# Design review of a minibinder against RimM

A proline sat at the middle of the binding site, between a pair of phenylalanines on one side and a leucine-bearing strand on the other. The target was ribosome maturation factor RimM from a Marinimicrobia bacterium, possibly a single domain of it.

Target sequence: MNSNSKHSLDNFIPIGKIIKPKGLKGEVKVFLYNTDSNSVKEDIDFFINSKKECFDSYKLERFYKTSKYHLLKFHDIDDRDKAFNICDKKLYVLREDLNGAKGTYLVDLIGFFVKDEFGKNCGKVIDVINLPTNNALLINCENKEIMIPIIDQFIKLFDYENELIVVKNSSVFLEEC

Starting binder sequence: MEKLYFKFIVINDKGKKIKVFSSTFKVDDEEKLELILEFLEIVYNMLIEKYPNSTIILKIELFN

Predicted starting complex, target first:
């Protein structure tokens, strides 16, 4: 059962984005902004923004990661159609359920270096743009600002230890020389 | 080989350009063109969302 949250909007912290259904039983593939964090736990509530200022609550039934991705199964999301209805949306938790460690918040990415999959320098993060549909990095590359949506299609990983972001498909947002 | 140029222009409700983003890409196959167009659509929609009282203009040119 989904219900409106009674929490302030500032208490909903985005931890990832639901990408696509996996299988037929309601599991979804999730891109987590920090794969090393403890943001995915079975004993906390998860939230999806279904409408402006309206967050629907979900309980996690189980999760696991494989060598390639993270899979989540939410209670009451038990078939592919229901899984599809929550895809392409940001996944949130309450601020109170996070420990505040480095990498807990997307703003922690400000100042990170950006490289493509081939090691080419792509600039440095100057801002993180928070929007209802997507979050984005704003990077400075050779005195040009570039907006990169934080989605699996363009972000390979966030390396918080080395303060590095590896992007993919960079040929669609960086000039080729 | 073809090139694709794009330019986003954000014009506030007073008619002032407040952001301009542009770039040029080499387009050597249809898959790359489709990926570029998908990227531009995503960014366009994010700019609409970020600047709800502004006009968002996207210009796209193909050339050699």
């Amino acid at each position: 059962m989904n219900s409106n949250s009674k929490h302030s909007l500032d208490n909903f912290i985005p931890i990832g984005k639901i990408i696509k259904p996996k299988g037929l039983k309601g599991e979804v593939k999730v891109f987590l902004y920090n794969t090393d964090s403890n943001s995915v736990k079975e004993d906390i509530d998860f939230f999806i923004n279904s409408k402006k200022e309206c967050f629907d609550s979900y309980k996690l039934e189980r999760f696991y990661k494989t060598s390639k991705y993270h899979l989540l199964k939410f209670h009451d999301i038990d078939d592919r159609d229901k899984a599809f209805n929550i895809c392409d949306k940001k996944l949130y938790v309450l601020r109170e359920d996070l420990n505040g460690a480095k990498g807990t918040y997307l703003v922690d990415l400000i100042g990170f270096f950006v490289k493509d999959e081939f090691g080419k320098n792509c600039g440095k993060v100057i801002d993180v743009i928070n929007l209802p549909t997507n979050n984005a990095l704003l990077i400075n590359c050779e005195n040009k600002e570039i907006m990169i949506p934080i989605i699996d299609q363009f972000i390979k990983l966030f390396d918080y230890e080395n303060e590095l972001i590896v992007v993919k498909n960079s040929s669609v947002f960086l000039e080729e020389c | 080989m073809e090139k694709l140029y794009f330019k986003f222009i954000v014009i506030n409700d007073k008619g002032k350009k407040i952001k301009v983003f542009s770039s040029t890409f080499k387009v050597d196959d249809e898959e790359k063109l489709e990926l570029i167009l998908e990227f531009l659509e995503i960014v366009y929609n994010m700019l609409i969302e970020k600047y709800p009282n502004s006009t968002i203009i996207l210009k796209i040119e193909l050339f050699n």

The 64-residue binder met the target through its first helix and second strand. All structures and outcomes came from computation, not from experiment. Each candidate was made from, and compared with, the best design so far, called the parent.

Candidate 1. Thr24Phe + Lys32His + Met46Val altered both strand and helix. Binder Thr24 had grazed target Glu175 and Glu176, Lys32 had formed a salt bridge with Glu176, and Met46 had lain against Leu131, Asn134, Asn135, Ala136 and Pro149. The set was predicted to hurt binding, and no reliable complex emerged. Valine may have been too short to fill methionine's place, though its effect was not isolated.

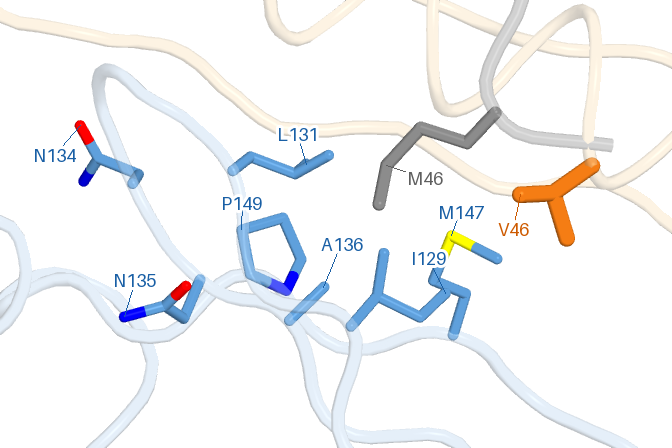
Met46Val near target Leu131, Ala136 and Pro149, with the old side chain gray, the new one orange and target residues blue. Each close-up shows one of several predicted models, with close polar atoms joined by dashes; the discussion ignores those that don't recur across predictions.

Candidate 2. Glu38Trp + Met46Gln replaced the helix glutamate that hydrogen-bonded to target Gln153, along with the same methionine. The modelled binder appeared to bind less tightly, and its placement was uncertain. A polar amide probably suited the surface around target Leu131 and Pro149 poorly, but the bulky tryptophan could also have contributed.

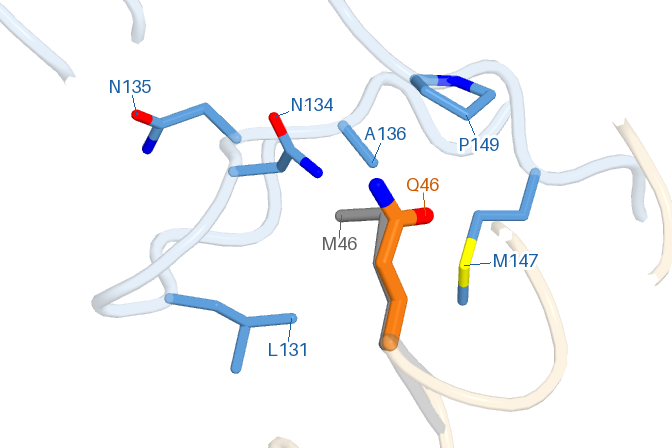
Met46Gln overlaid on the parent's pose, near target Leu131, Ala136 and Pro149.

Candidate 3. Leu35Arg + Glu49Phe changed opposite ends of the helix face. Binder Leu35 had rested on target Asn169 and Val172, while Glu49 had lain along Leu131 to Thr133 and hydrogen-bonded to the threonine's side chain and backbone. The candidate likely ranked below the parent in predicted binding. No dependable pose resulted, perhaps because arginine put charge on a nonpolar contact or because phenylalanine could not keep the hydrogen bonds.

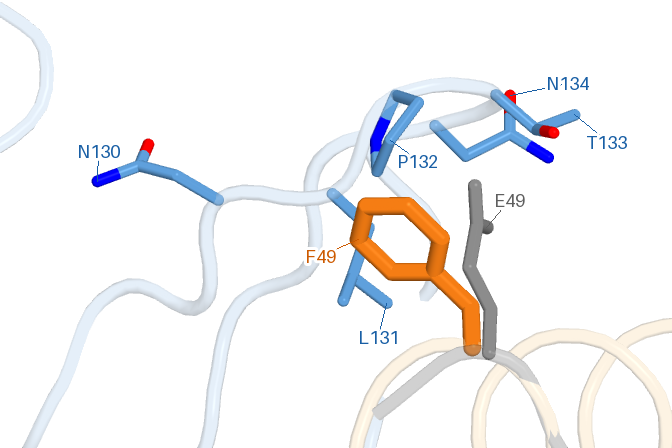
Glu49Phe overlaid on the parent's pose, beside target Leu131, Pro132 and Thr133.

Candidate 4. Phe6Tyr added a hydroxyl to a residue of the binder's first strand that had no lasting target contact. In the model it likely left complex formation unaffected, and it was not kept. The tyrosine did not engage the target either, which probably explained the tolerance.

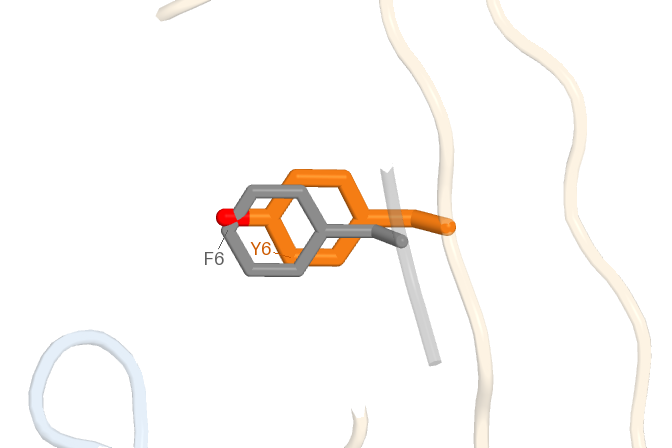
Phe6Tyr, with no target residue near enough to be drawn.

Candidate 5. Phe25Tyr + Leu35Tyr + Phe39Gln changed the binder's cluster around target Val172. Strand residue Phe25 had covered Ser171 to Leu174, Leu35 had touched Asn169 and Val172, and helix residue Phe39 had sat against Pro149, Phe154, Val172 and Phe173. In this model, the replacements appeared to leave the binder worse at binding. Its position was unresolved, plausibly because all three added polarity to a largely hydrophobic patch.

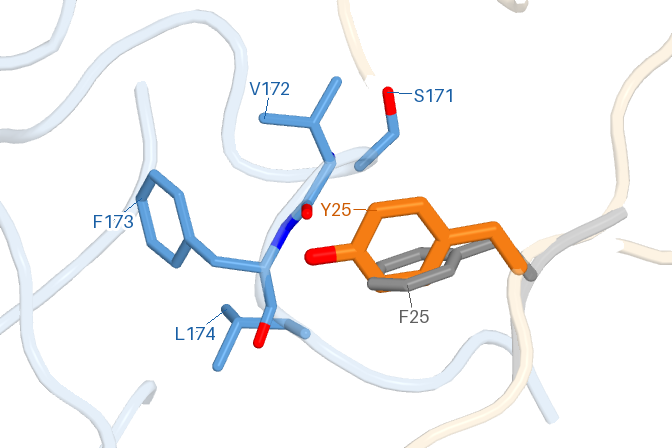
Phe25Tyr overlaid on the parent's pose, near target Ser171 to Leu174.

Candidate 6. Phe21Asn + Phe39Asp + Val43Ile replaced a strand residue that brushed target Glu145 and two helix residues that leaned on Pro149. Checked in silico, the combination looked like a downgrade, with no trustworthy pose. The cost of burying aspartate among nonpolar side chains was the likeliest cause, although the other replacements could not be excluded.

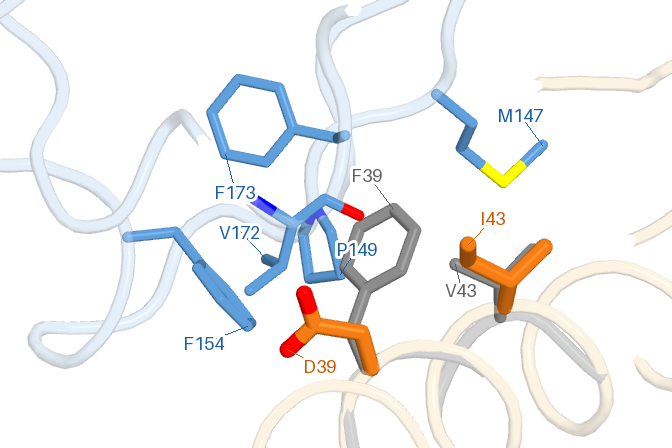
Phe39Asp + Val43Ile overlaid on the parent's pose, near target Met147, Pro149 and Phe173.

Candidate 7. Next came Lys26Arg + Glu38Phe + Lys50Arg. Strand residue Lys26 had skimmed target Glu176 and Cys177, Glu38 had bonded to Gln153, and helix residue Lys50 had lain on Ile129 and Leu131. Predicted binding hardly changed, so the parent stayed. Arg26 made a backbone hydrogen bond with Glu176, Phe38 met Ile151, Gln153 and Phe154, and Arg50 kept the lysine's partners. The added contacts brought no evident benefit.

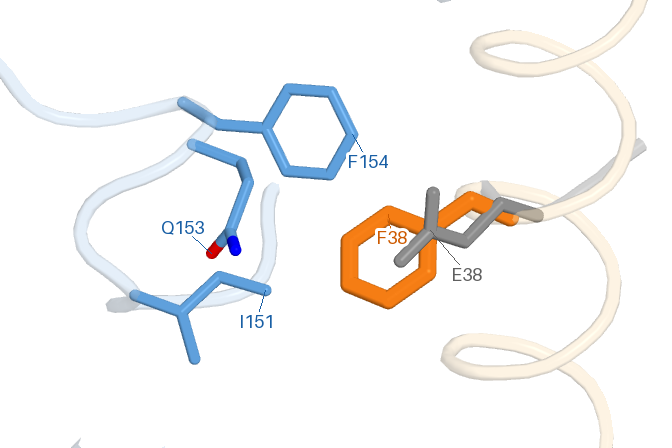
Glu38Phe beside target Ile151, Gln153 and Phe154.

Candidate 8. Ile42Tyr + Leu47His + Glu49Ala fell within the binder helix, where Ile42 had pressed on target Pro149, Leu47 had just reached Met147, and Glu49 had bonded to Thr133. The computed binder appeared to hold the target less tightly and could not be placed reliably. Crowding at the proline and loss of the threonine bonds were both plausible causes.

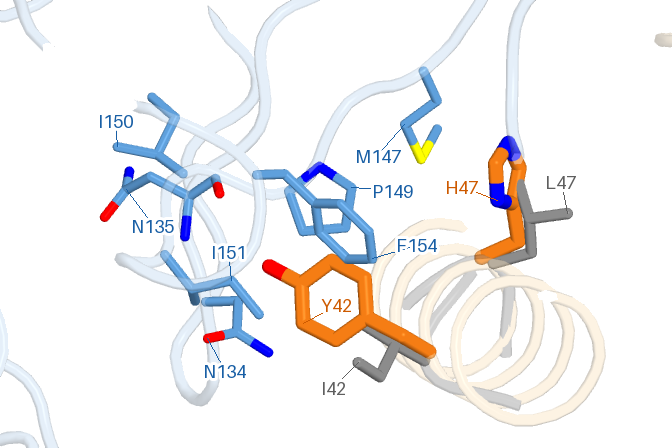
Ile42Tyr + Leu47His overlaid on the parent's pose, near target Met147, Pro149 and Ile151.

Candidate 9. Glu38Ser shortened the binder's hydrogen-bond partner for target Gln153. The candidate likely ranked alongside the parent in predicted binding and was not adopted. Serine also bonded to Gln153, suggesting that neither glutamate's length nor its charge was needed.

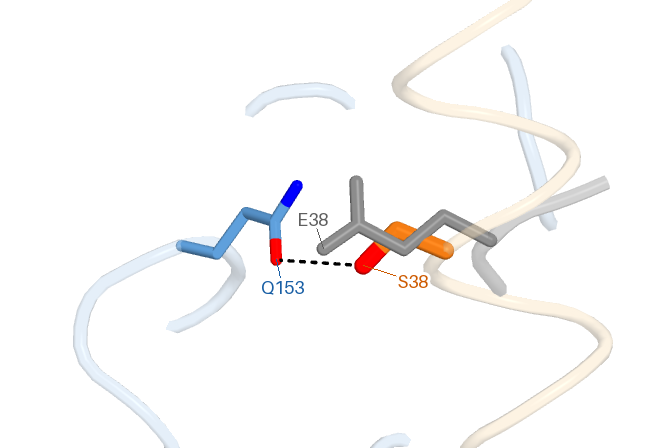
Glu38Ser beside target Gln153.

Candidate 10. Glu49Arg reversed the charge of the binder residue lying along target Leu131, Pro132 and Thr133. In the model it likely disfavored complex formation, and no convincing pose remained. This lone replacement suggested that Thr133 preferred a hydrogen-bond acceptor, consistent with the earlier candidates carrying phenylalanine or alanine here.

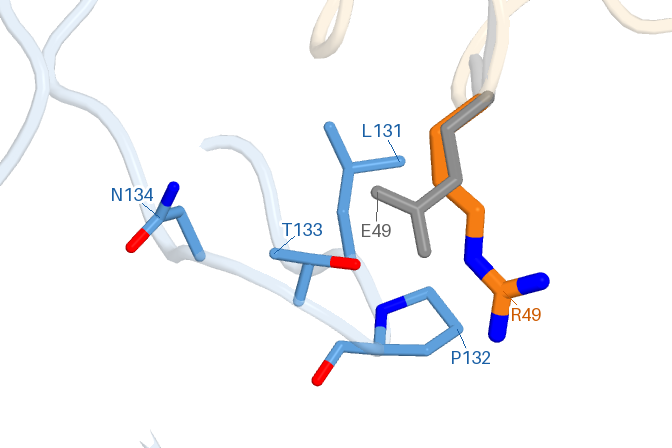
Glu49Arg overlaid on the parent's pose, near target Leu131 to Asn134.

Candidate 11. Lys19Arg + Lys26Arg + Glu38Arg changed polar positions on the binder. Strand residue Lys19 had formed a salt bridge with target Glu145, Lys26 had grazed Glu176 and Cys177, and Glu38 had bonded to Gln153. In this model, the set appeared to leave the binder better at binding, and it became the parent. The contacts did not explain this: Arg19 and Arg38 only brushed the old partners, and Arg26 had no persistent one. A more positive charge may have suited the acidic target.

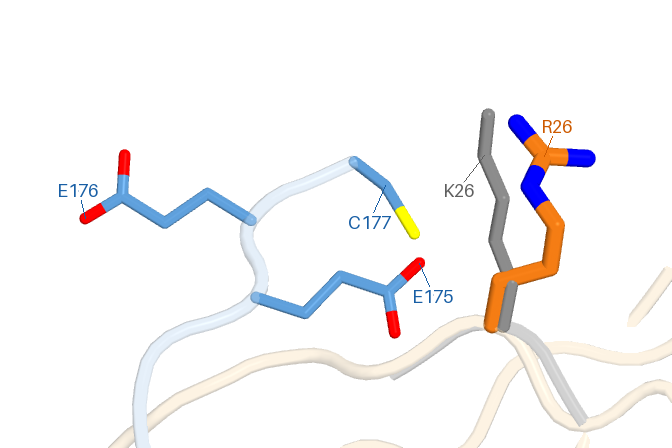
Lys26Arg near target Glu175, Glu176 and Cys177.

Candidate 12. Arg26Glu + Phe39Ser replaced that unengaged arginine and the binder ring seated against target Pro149, Phe154, Val172 and Phe173. Checked in silico, the pair looked like a severe downgrade, with no credible pose. Serine probably left the hydrophobic patch unfilled, though a glutamate near the target's acidic tail may have added to the loss.

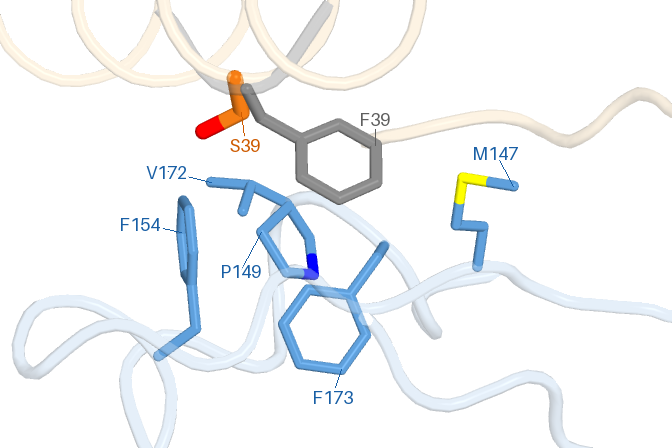
Phe39Ser overlaid on the parent's pose, near target Pro149, Phe154 and Phe173.

Candidate 13. Phe39Tyr added a hydroxyl to the same ring in the same patch. It was predicted to help binding and was carried forward. Tyr39 kept the ring's packing and gained a hydrogen bond to the backbone of target Met147, while binder Glu49 stopped packing on Thr133. The gain probably came from reaching a backbone polar group without giving up hydrophobic contact.

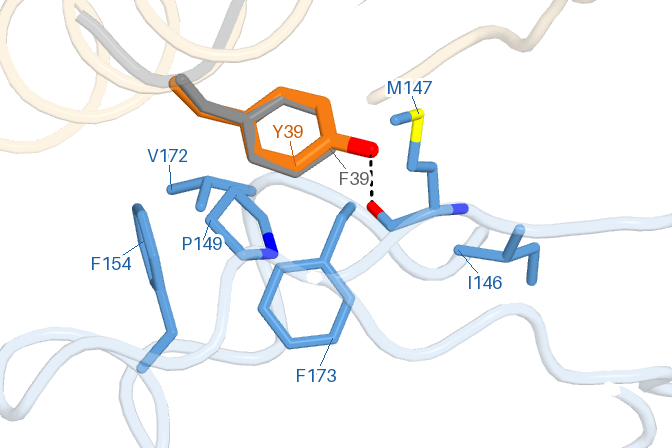
Phe39Tyr among target Met147, Pro149, Phe154, Val172 and Phe173.

Candidate 14. Phe25Val + Leu40Val shrank two binder side chains. Phe25 by then rested only on target Val172, and helix residue Leu40 had no consistent target contact. In the model the pair likely favored complex formation by a wide margin, giving a new parent. Val25 touched Val172 and Phe173, while Val40 stayed off the interface. Binder Ser23 gained a hydrogen bond to the Glu175 backbone, and Leu35 reached Gln153. A compact, strand-favoring valine may have let the second strand settle closer, but neither replacement was tested alone.

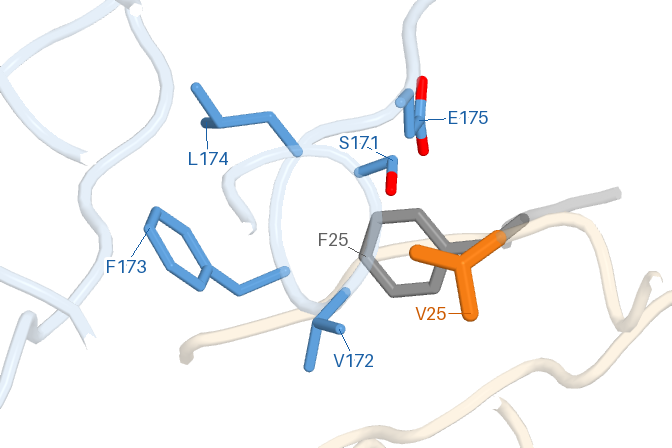
Phe25Val beside target Ser171 to Glu175.

Candidate 15. Phe21Leu + Lys50Arg replaced a binder ring that now lay on target Leu138, Glu145 and Met147, and the lysine on Ile129 and Leu131. The modelled binder appeared to bind about as tightly, and the parent was retained. Leu21 lost Leu138, while Arg50 kept the lysine's contacts. Binder Ser22 shifted its backbone hydrogen bond from Lys144 to Glu145, Val25 lost Val172, and Leu35 lost Gln153. Leucine presumably preserved enough packing on Glu145 and Met147.

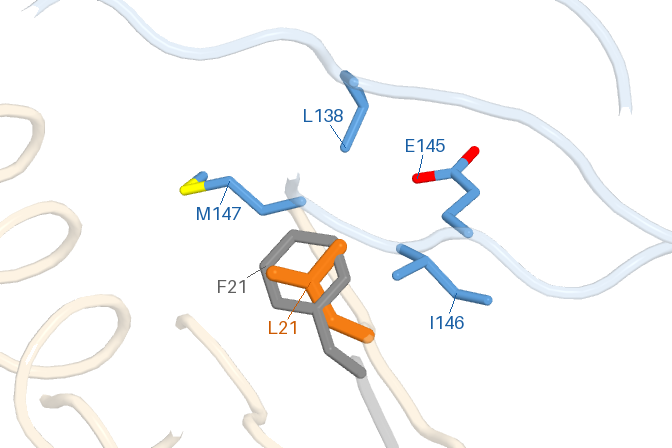
Phe21Leu near target Leu138, Glu145 and Met147.

Candidate 16. Tyr39Ile put a branched aliphatic side chain in place of the binder ring that covered the patch around target Pro149 and bonded to Met147. The candidate likely ranked far below the parent in predicted binding. Ile39 still touched Pro149, Phe154 and Phe173 but lost Val172 and the hydrogen bond. Binder Ser22 and Ser23 lost their bonds to Lys144 and Glu175, and Met46 left Pro149, although Lys32 gained Val172. Hydrophobicity alone seemed insufficient to keep the helix and strand seated.

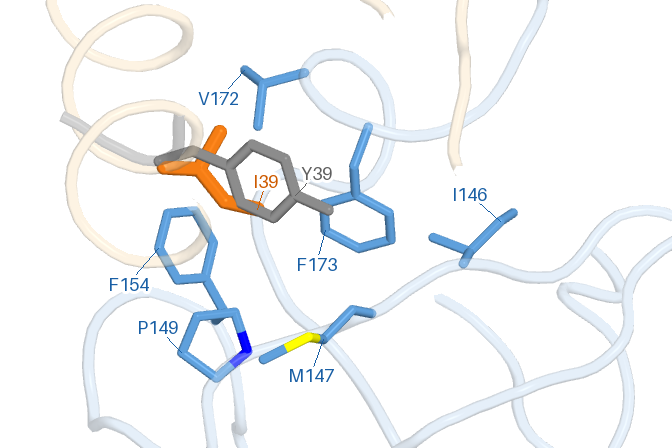
Tyr39Ile among target Met147, Pro149, Phe154, Val172 and Phe173.

The best design was candidate 14, which carried Lys19Arg + Phe25Val + Lys26Arg + Glu38Arg + Phe39Tyr + Leu40Val. It was predicted to bind far better than the starting design, and its interface was modelled with confidence.

Final binder sequence: MEKLYFKFIVINDKGKKIRVFSSTVRVDDEEKLELILRYVEIVYNMLIEKYPNSTIILKIELFN

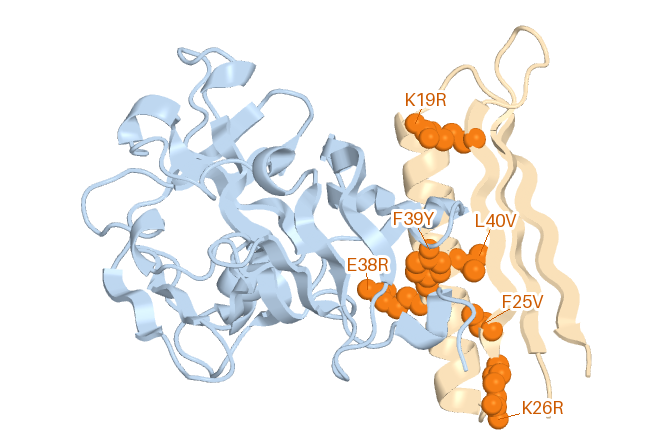
The final complex, with the target pale blue, the binder pale orange and side chains that differ from the start as orange spheres.

The predictions favored an aromatic residue at binder position 39, preferably tyrosine, covering target Pro149, Phe154, Val172 and Phe173 and bonding to the Met147 backbone. Around it they favored a nonpolar helix face of Leu35, Ile36, Ile42, Val43, Met46 and Leu47, though none of these was varied alone, with Glu49 as a partner for target Thr133. On the binder strand, the preferred design had a hydrophobic residue at 21, backbone-level hydrogen bonding through Ser22 and Ser23, and a small valine at 25, which arrived together with Val40.

Binder position 38 accepted varied side chains, and position 50 took lysine or arginine. Arginines at 19, 26 and 38 were favored as a group, and in the final model Arg19 paired with target Glu145 and Arg38 bonded to Gln153. The predictions argued against a nonaromatic residue at 39 and against giving up Glu49. Less certainly, they disfavored a short or polar residue at 46 and added bulk or polarity on the helix's hydrophobic face.